Q: The target is a DUF2442 domain-containing protein from the Terrabacteria group.

Target sequence: MLNFPNVKHVSPLPEQRIEIQYENGETKIFDVSPYIKGSWYGQLANPDIFATVHPAGDTVMWRDGQDIAPHELYELSTPA

Starting antibody Fv: VH: EVQLVQSGPELKKPGASVKVSCKASGYNFTDYGINWVRQAPGQGLEWMGWINTLTGKPTYADDFKGRFVFSLDTSVSTAYLQISSLKAEDTAVYYCERSIGWDNWGQGTLVTVSS VL: DIQVTQSPSSLSASVGDRVTITCITSTDIRKFLNWYQQKPGKVPKLLISGASRLEPGVPSRFSGSGSGTDFTLTISSLQPEDVATYYCLQYRFLPFTFGQGTKVEIK

The predicted pose of the binder on its target:
Amino acid sequence: MLNFPNVKHVSPLPEQRIEIQYENGETKIFDVSPYIKGSWYGQLANPDIFATVHPAGDTVMWRDGQDIAPHELYELSTPA
Amino acid sequence: EVQLVQSGPELKKPGASVKVSCKASGYNFTDYGINWVRQAPGQGLEWMGWINTLTGKPTYADDFKGRFVFSLDTSVSTAYLQISSLKAEDTAVYYCERSIGWDNWGQGTLVTVSS
Amino acid sequence: DIQVTQSPSSLSASVGDRVTITCITSTDIRKFLNWYQQKPGKVPKLLISGASRLEPGVPSRFSGSGSGTDFTLTISSLQPEDVATYYCLQYRFLPFTFGQGTKVEIK
Repeated sequence: MLNFPNVKHVSPLPEQRIEIQYENGETKIFDVSPYIKGSWYGQLANPDIFATVHPAGDTVMWRDGQDIAPHELYELSTPA
Repeated sequence: EVQLVQSGPELKKPGASVKVSCKASGYNFTDYGINWVRQAPGQGLEWMGWINTLTGKPTYADDFKGRFVFSLDTSVSTAYLQISSLKAEDTAVYYCERSIGWDNWGQGTLVTVSS
Repeated sequence: DIQVTQSPSSLSASVGDRVTITCITSTDIRKFLNWYQQKPGKVPKLLISGASRLEPGVPSRFSGSGSGTDFTLTISSLQPEDVATYYCLQYRFLPFTFGQGTKVEIK
């Protein structure tokens, strides 16, 4: 049971944001900065790591496995 | 420090209404959603739904569509749960919880409904 | 709705024992599963996030494992202060669902 659309493309933006293109045609902007703390998600403060963001089904993932709950990604993002 | 401080315990009669508050501090209120969780006496945890604090849009689990209403006052960083037409089975502790991280809970509000 | 079957519903063990609690989900939730500890009269406390990440301040005797549909919370050496009810939460799909809880006691 999938409640959220799949991610087609994702691109890093300045100020620790990402632009998400969903397969349902929506384009949304998500602010990752509230996540970037602690030992796991704090690694995303490194721009080289942040730039590794890629689609992972109904969410996104970074090189080392950090991801965002699909509900949070879709509902807390804003239209582009 | 992130804190969610809930309003105090309530004793109500069947048919009345109650409004539980959850005041947030220590962070930007509209950056995080608010979940509501119920725990009846001696029972497990039950997700009731959540409210998007930026848009004000609530989402309810099926069992909580109806008499349960989530709302906000962003000017005071506060989320509300209102329960109308109270029934004895509404007796429970109601928790608010901040979405991202799932690690910041209010202290809980006991609502007791008895005749 | 996603079914989350937590087992056992209760257990009794001696201090120093290894304790294992499982949650099985009806659908693949990847690693979007948390474990909580709740002592009587207290708010739930997050122990493990993302199936396996130990939260700050949580003793290292707690660990989590699994992905997909099968998840385990392990207490490597049970201590008296670990007497509590433990819950898992799946948060991949709406509605979010808690397991029914596992009450852990010292015998």

A: All structures and binding effects here are computed predictions, and none is a measurement.

Q: Take H: and L: as the antibody's heavy and light chains, each numbered sequentially, and unprefixed residues as the target's. In the first round, would L:p.Phe93Thr improve our hit?

A: No, a large setback is predicted. Both side chains rest against Met1 from CDR-L3, so the contacts alone don't explain it. The smaller, more polar threonine may cover methionine less well.

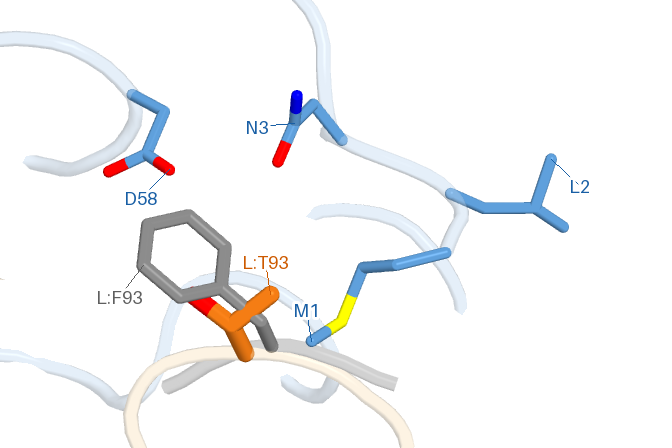
L:p.Phe93Thr beside Met1 and Leu2, with the old side chain gray, the new one orange and target residues blue. The close-ups each come from a single predicted structure, whose polar contacts are dashed; the text goes by what most predictions agree on, which may be fewer bonds.

Q: Is binding preserved with L:p.Arg53Gln?

A: No, it's predicted to be reduced. In CDR-L2, glutamine keeps arginine's contact with Trp40, adds Gly38 and hydrogen-bonds to the Tyr41 backbone. That looks favorable, so the reason for the drop is unclear.

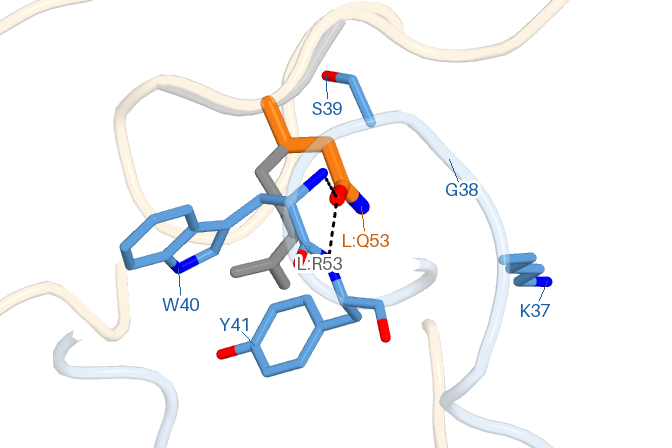
L:p.Arg53Gln near Gly38, Trp40 and Tyr41, with the old binder overlaid on the new pose.

Q: Would H:p.Trp50Ala, L:p.Arg30Phe, L:p.Arg92Asp and L:p.Leu94Ile together hurt how the binder sticks?

A: Yes, they're predicted to hurt badly, and the antibody docks differently. H:Ala50 loses tryptophan's hold on His71, Glu75 and Leu76. L:Arg92's salt bridge to Asp58 goes, as does L:Arg30's hydrogen bond to the Ala56 backbone. L:Phe30 ends up against Tyr35 and Lys37, with L:Asp92 and L:Ile94 at Trp40. No single swap can be blamed.

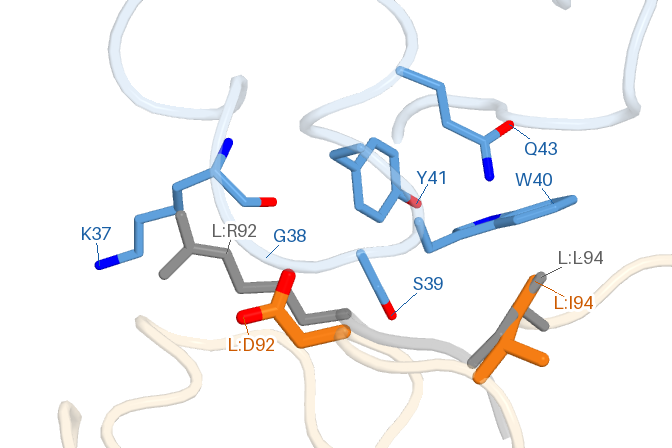
L:p.Arg92Asp and L:p.Leu94Ile near Ser39 and Trp40, with the old binder overlaid on the new pose.

Q: Should I expect H:p.Trp50Thr to leave binding intact, or change it?

A: Expect a change for the worse. This CDR-H2 tryptophan hydrogen-bonds to His71 and lies against His71, Glu75 and Leu76. Threonine, like alanine, makes no lasting contact, probably because it is too short to reach that helical surface.

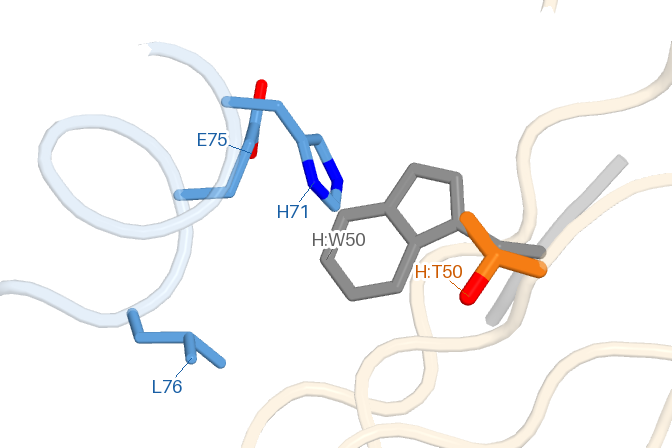
H:p.Trp50Thr opposite His71, Glu75 and Leu76.

Q: Does H:p.Trp102Tyr sacrifice binding strength?

A: No, predicted strength improves, and this becomes the running best. In CDR-H3, tryptophan only grazes Glu72, whereas tyrosine packs against it and forms a hydrogen bond. A hydroxyl at the ring's tip plausibly suits that carboxylate.

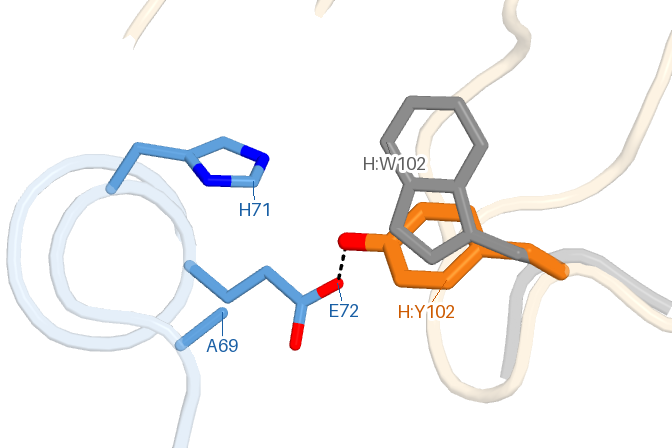
H:p.Trp102Tyr beside His71 and Glu72.

Q: Quick check on H:p.Leu54Arg with L:p.Phe96Leu: gain, loss, or wash?

A: A predicted gain, and both swaps carry forward. In CDR-H2, leucine hardly reaches Thr78, while the longer arginine lies against it and hydrogen-bonds to the Ser77 backbone. In CDR-L3, L:Leu96 gives up most of phenylalanine's contact with His71. L:Asp1 also gains a bond to the Met1 backbone. Arginine looks the likelier contributor, but the swaps aren't separated.

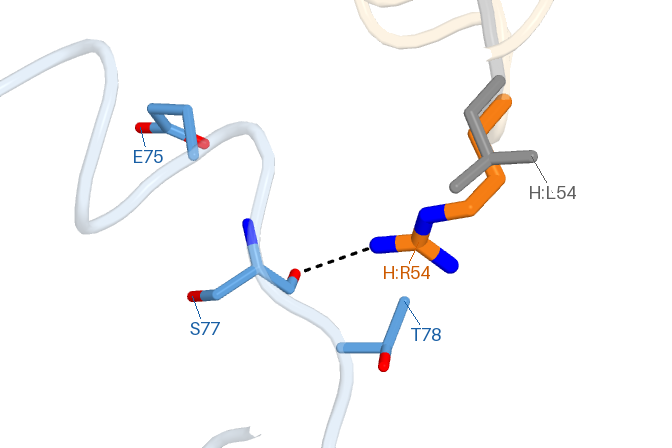
H:p.Leu54Arg beside Ser77 and Thr78.

Q: Would adding H:p.Tyr32Asp, H:p.Arg54Gln, H:p.Ile100Trp and L:p.Arg53Leu improve on the running best?

A: No, the prediction is a major setback. In CDR-H1, H:Asp32 loses most of tyrosine's packing on Pro34. H:Gln54 trades Ser77 and Thr78 for a bond to the Leu76 backbone. H:Trp100 keeps Tyr35 and reaches Tyr41 and Glu72, but leaves Leu76, while L:Leu53 stays on Trp40. Lost nonpolar packing may contribute.

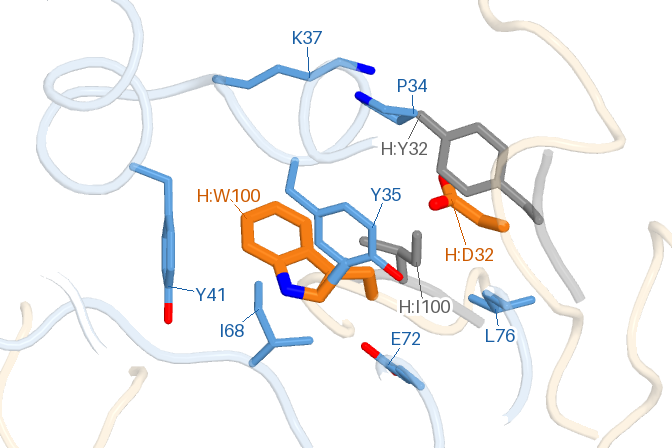
H:p.Ile100Trp and H:p.Tyr32Asp near Pro34, Tyr35, Glu72 and Leu76.

Q: Does binding hold up with H:p.Gly101Pro?

A: No, computed binding is reduced. Neither residue makes a lasting target contact here, so contacts offer no explanation. Proline restricts the backbone, which may not suit CDR-H3 in this setting.

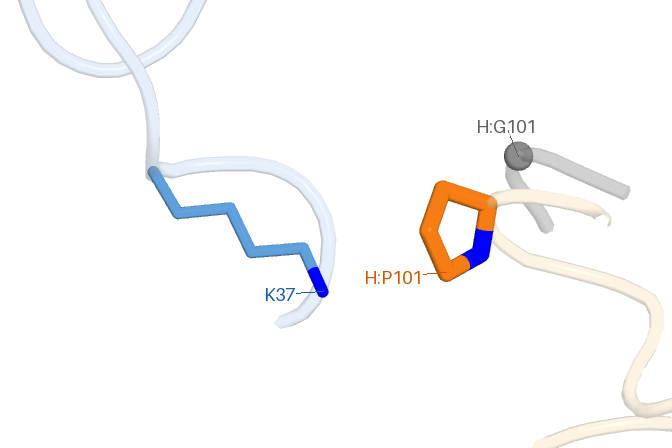
H:p.Gly101Pro near Lys37.

Q: Would H:p.Gly101Pro hurt alongside L:p.Lys31Arg, L:p.Arg53Asn and L:p.Tyr91Thr?

A: No, the set is predicted to help, and it joins the running best. Where arginine only leans on Trp40, L:Asn53 hydrogen-bonds to the backbone of Lys37, Ser39, Trp40 and Tyr41, and nestles against Gly38 and both rings. A short amide can donate and accept hydrogen bonds, a good match for exposed backbone.

H:Pro101 now meets Pro34 and Lys37, and H:Asp103 forms a salt bridge with Lys37, which is no longer close to the like-charged H:Arg98. L:Thr91 bonds to His71 through its backbone, where tyrosine made only glancing contact, and L:Arg31 brushes Trp40. Since proline alone fared worse, its effect seems to depend on its company.

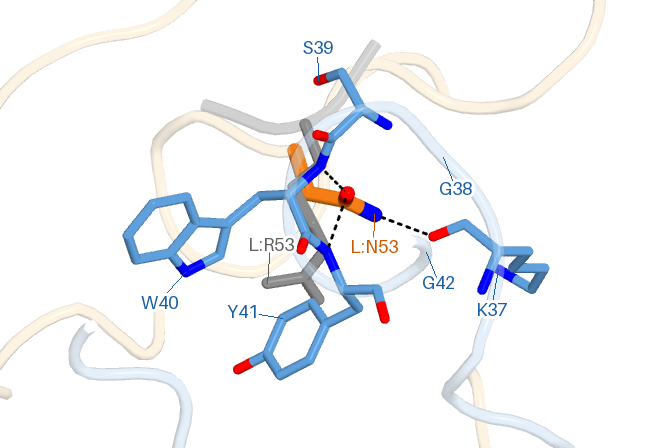
L:p.Arg53Asn beside the stretch from Lys37 to Tyr41, with the old binder overlaid on the new pose.

Q: Should I expect H:p.Ile100Val, H:p.Pro101His, L:p.Thr91His and L:p.Phe93Tyr to change binding?

A: Yes, for the worse, by prediction. The shorter H:Val100 keeps Tyr35 but loses Glu72 and Leu76. H:His101 bonds to the Pro34 backbone and meets Tyr35, but leaves Lys37. L:His91 drops the bond to His71, while L:Tyr93 stays on Met1. L:Asn53 also loses part of its network, so the cost may be spread around.

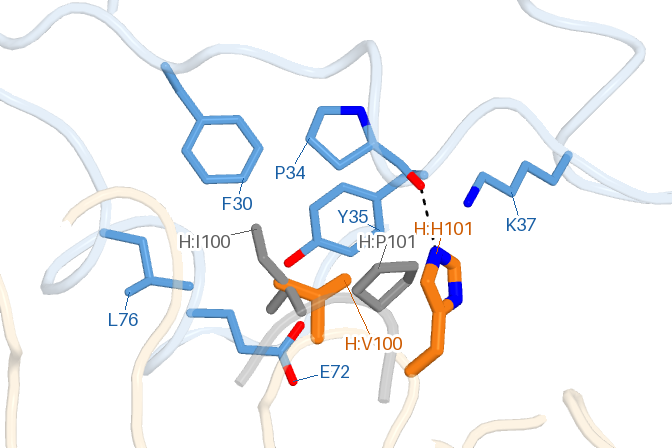
H:p.Ile100Val and H:p.Pro101His near Pro34, Tyr35, Glu72 and Leu76.

Q: Do H:p.Pro101Tyr, L:p.Asn53Arg, L:p.Glu55Gln and L:p.Arg92Lys sacrifice strength?

A: Yes, modelled strength falls. L:Arg53 keeps only the Trp40 contact, and neutral L:Gln55 loses glutamate's salt bridge to Lys37. H:Tyr101 trades Pro34 for Tyr35, and L:Lys92 stays as peripheral as arginine. A looser grip around Lys37 is a plausible cause.

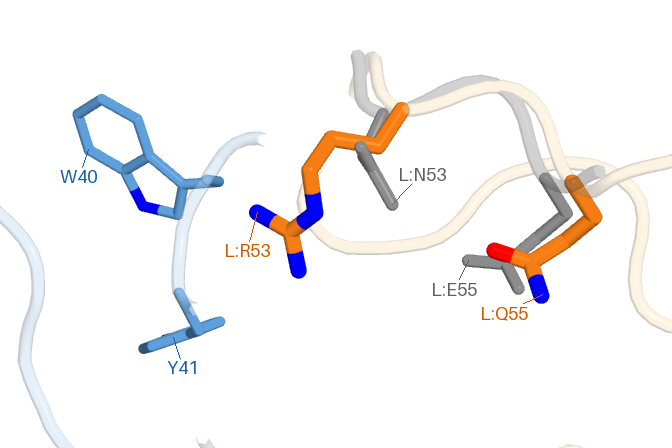
L:p.Asn53Arg and L:p.Glu55Gln with Trp40 and Tyr41, the old binder overlaid on the new pose.

Q: H:p.Arg54Leu, H:p.Pro101Gly, H:p.Tyr102Trp and L:p.Arg31Lys together: gain, loss, or wash?

A: A large predicted loss. Each swap restores a starting residue. H:Leu54 loses the Ser77 bond, H:Gly101 the packing on Pro34 and Lys37, H:Trp102 the Glu72 bond, and L:Lys31 a faint touch on Trp40. This fits the earlier gains without saying which matters most.

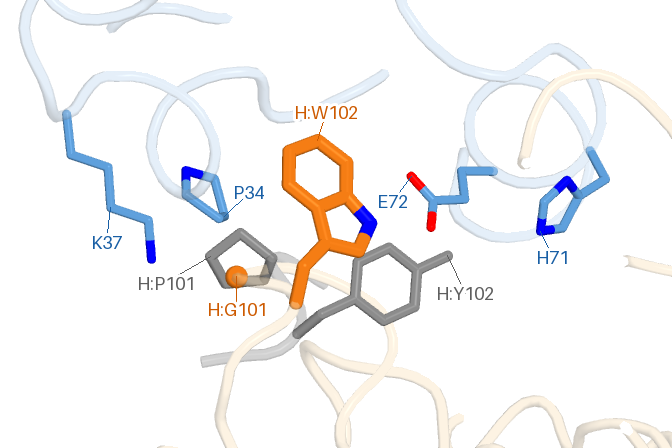
H:p.Tyr102Trp and H:p.Pro101Gly near Pro34, Lys37 and Glu72.

Q: Would H:p.Arg54Leu with L:p.Arg92Tyr improve on the running best?

A: No, it's computed as a severe setback. L:Tyr92 sits more closely on Ala69 and Pro70 than arginine does, but H:Leu54 again lets go of Ser77 and most of Thr78, and L:Asn53 loses Lys37 and Gly38. The pattern suggests H:Arg54 is useful despite the nearby positive Lys28, though tyrosine could share the blame.

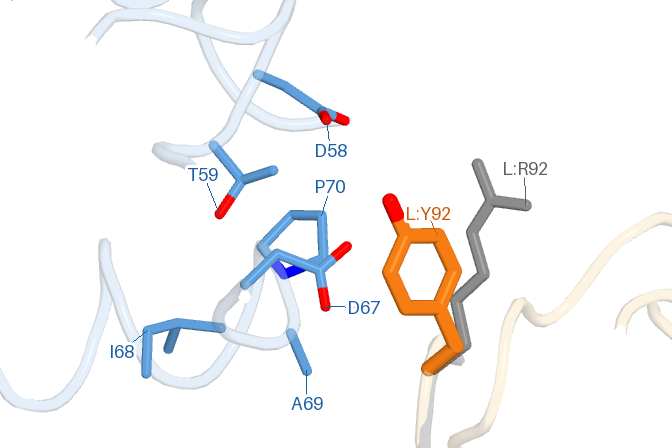
L:p.Arg92Tyr near Ala69 and Pro70.

Q: Is binding preserved with L:p.Ser52His?

A: Yes, essentially preserved in the prediction, and the running best stays. Serine just brushes Ser39, whereas histidine rests on Trp40. Elsewhere L:Phe93 slips off Met1, which may offset the new contact.

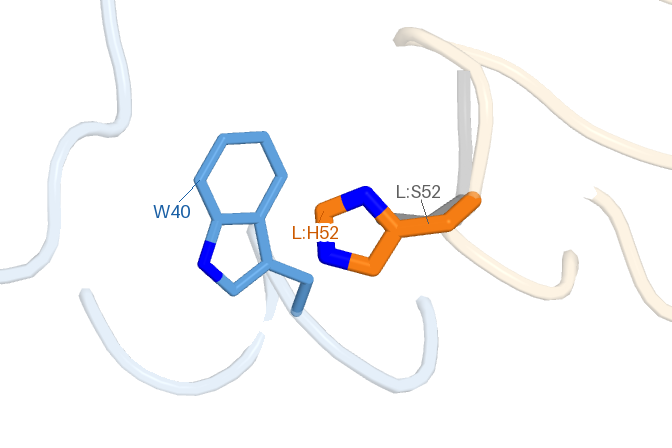
L:p.Ser52His beside Trp40.

Q: Would L:p.Asn53Arg alone hurt binding?

A: Yes, it's predicted to hurt a lot. Arginine still lies on Trp40, but asparagine's backbone bonds vanish, along with those from L:Leu54 to Ser39. This isolates the position, and suggests that the running best relies on an amide fitting closely against this stretch.

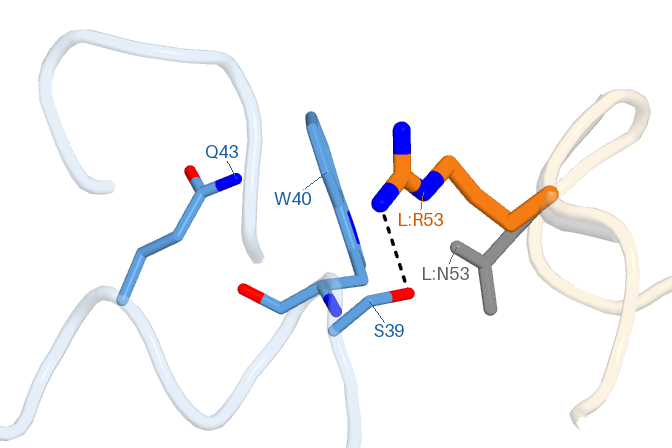
L:p.Asn53Arg near Ser39 and Trp40, with the old binder overlaid on the new pose.

Q: Should I expect L:p.Asn53Gln to leave binding intact, or change it?

A: Expect it to stay about intact, and asparagine is kept. Glutamine retains the backbone bonds to Trp40 and Tyr41 and the packing on Gly38 and Trp40. The bonds to Lys37 and Ser39 go, while H:Lys57 pairs with Glu75. Either amide apparently serves here. Yet glutamine trails arginine in the starting antibody, so the preference seems to depend on the surrounding residues.

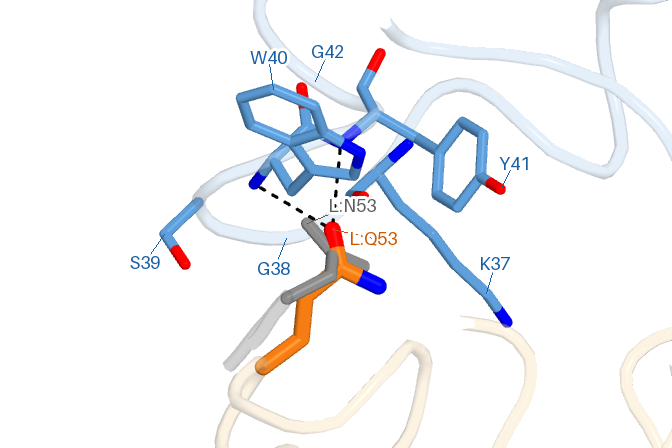
L:p.Asn53Gln beside Gly38, Trp40 and Tyr41.

Q: Do H:p.Asp31Lys, H:p.Ile100Val, H:p.Pro101His and L:p.Phe93Tyr sacrifice strength?

A: Yes, predicted strength drops. H:Lys31 makes a new salt bridge with the target's Asp31, and L:Tyr93 keeps Met1. But H:Val100 again loses Glu72 and Leu76, H:His101 shifts toward Tyr35, and L:Asn53 loses its hold from Lys37 to Ser39. The added charge pair seems too little to compensate.

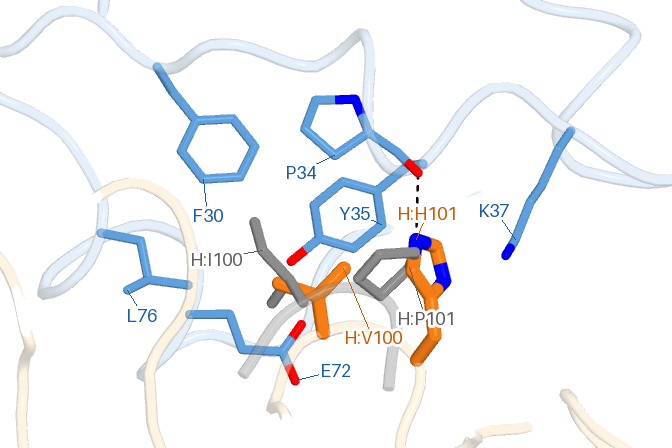
H:p.Ile100Val and H:p.Pro101His near Pro34, Tyr35, Lys37 and Leu76.

Q: Which design is best overall?

A: The one from round nine, predicted to bind far better than the start, with a confidently modelled interface. It carries H:p.Leu54Arg, H:p.Gly101Pro, H:p.Trp102Tyr, L:p.Lys31Arg, L:p.Arg53Asn, L:p.Tyr91Thr and L:p.Phe96Leu.

Final Fv: VH: EVQLVQSGPELKKPGASVKVSCKASGYNFTDYGINWVRQAPGQGLEWMGWINTRTGKPTYADDFKGRFVFSLDTSVSTAYLQISSLKAEDTAVYYCERSIPYDNWGQGTLVTVSS VL: DIQVTQSPSSLSASVGDRVTITCITSTDIRRFLNWYQQKPGKVPKLLISGASNLEPGVPSRFSGSGSGTDFTLTISSLQPEDVATYYCLQTRFLPLTFGQGTKVEIK

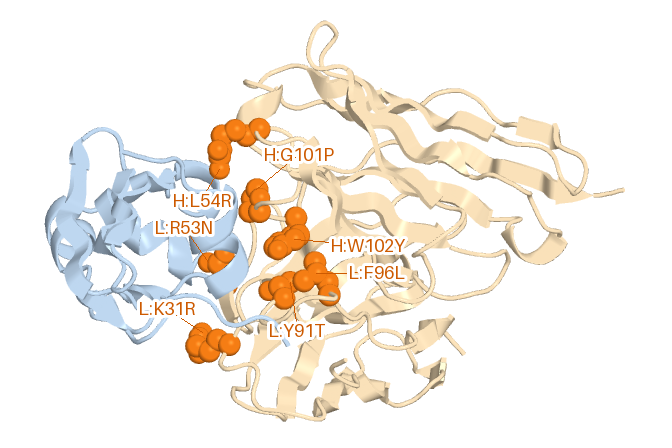
The final complex, with the target pale blue, the binder pale orange and side chains that differ from the start as orange spheres.

Q: What does this target want from a binder?

A: Single swaps give the clearest evidence. The predictions favor the large H:Trp50 against Glu75 and Leu76, H:Tyr102 hydrogen-bonding to Glu72, and L:Phe93 by Met1. In the final setting they also favor an amide, L:Asn53 or L:Gln53, against the backbone around Trp40.

With less certainty, they favor H:Arg54 reaching Ser77 and Thr78, H:Ile100 spanning Tyr35 and Leu76, and H:Tyr32 and H:Pro101 on Pro34, the proline only with its accompanying swaps. The acidic H:Asp103 and L:Glu55 complement Lys37, while L:Arg30 and L:Phe32 hold the patch around Asp67.

They disfavor small replacements for H:Trp50, threonine in place of L:Phe93, and a return to L:Arg53 in the final design. Extra contacts are no guarantee of better predicted binding, especially when existing ones loosen around Lys37 or Leu76.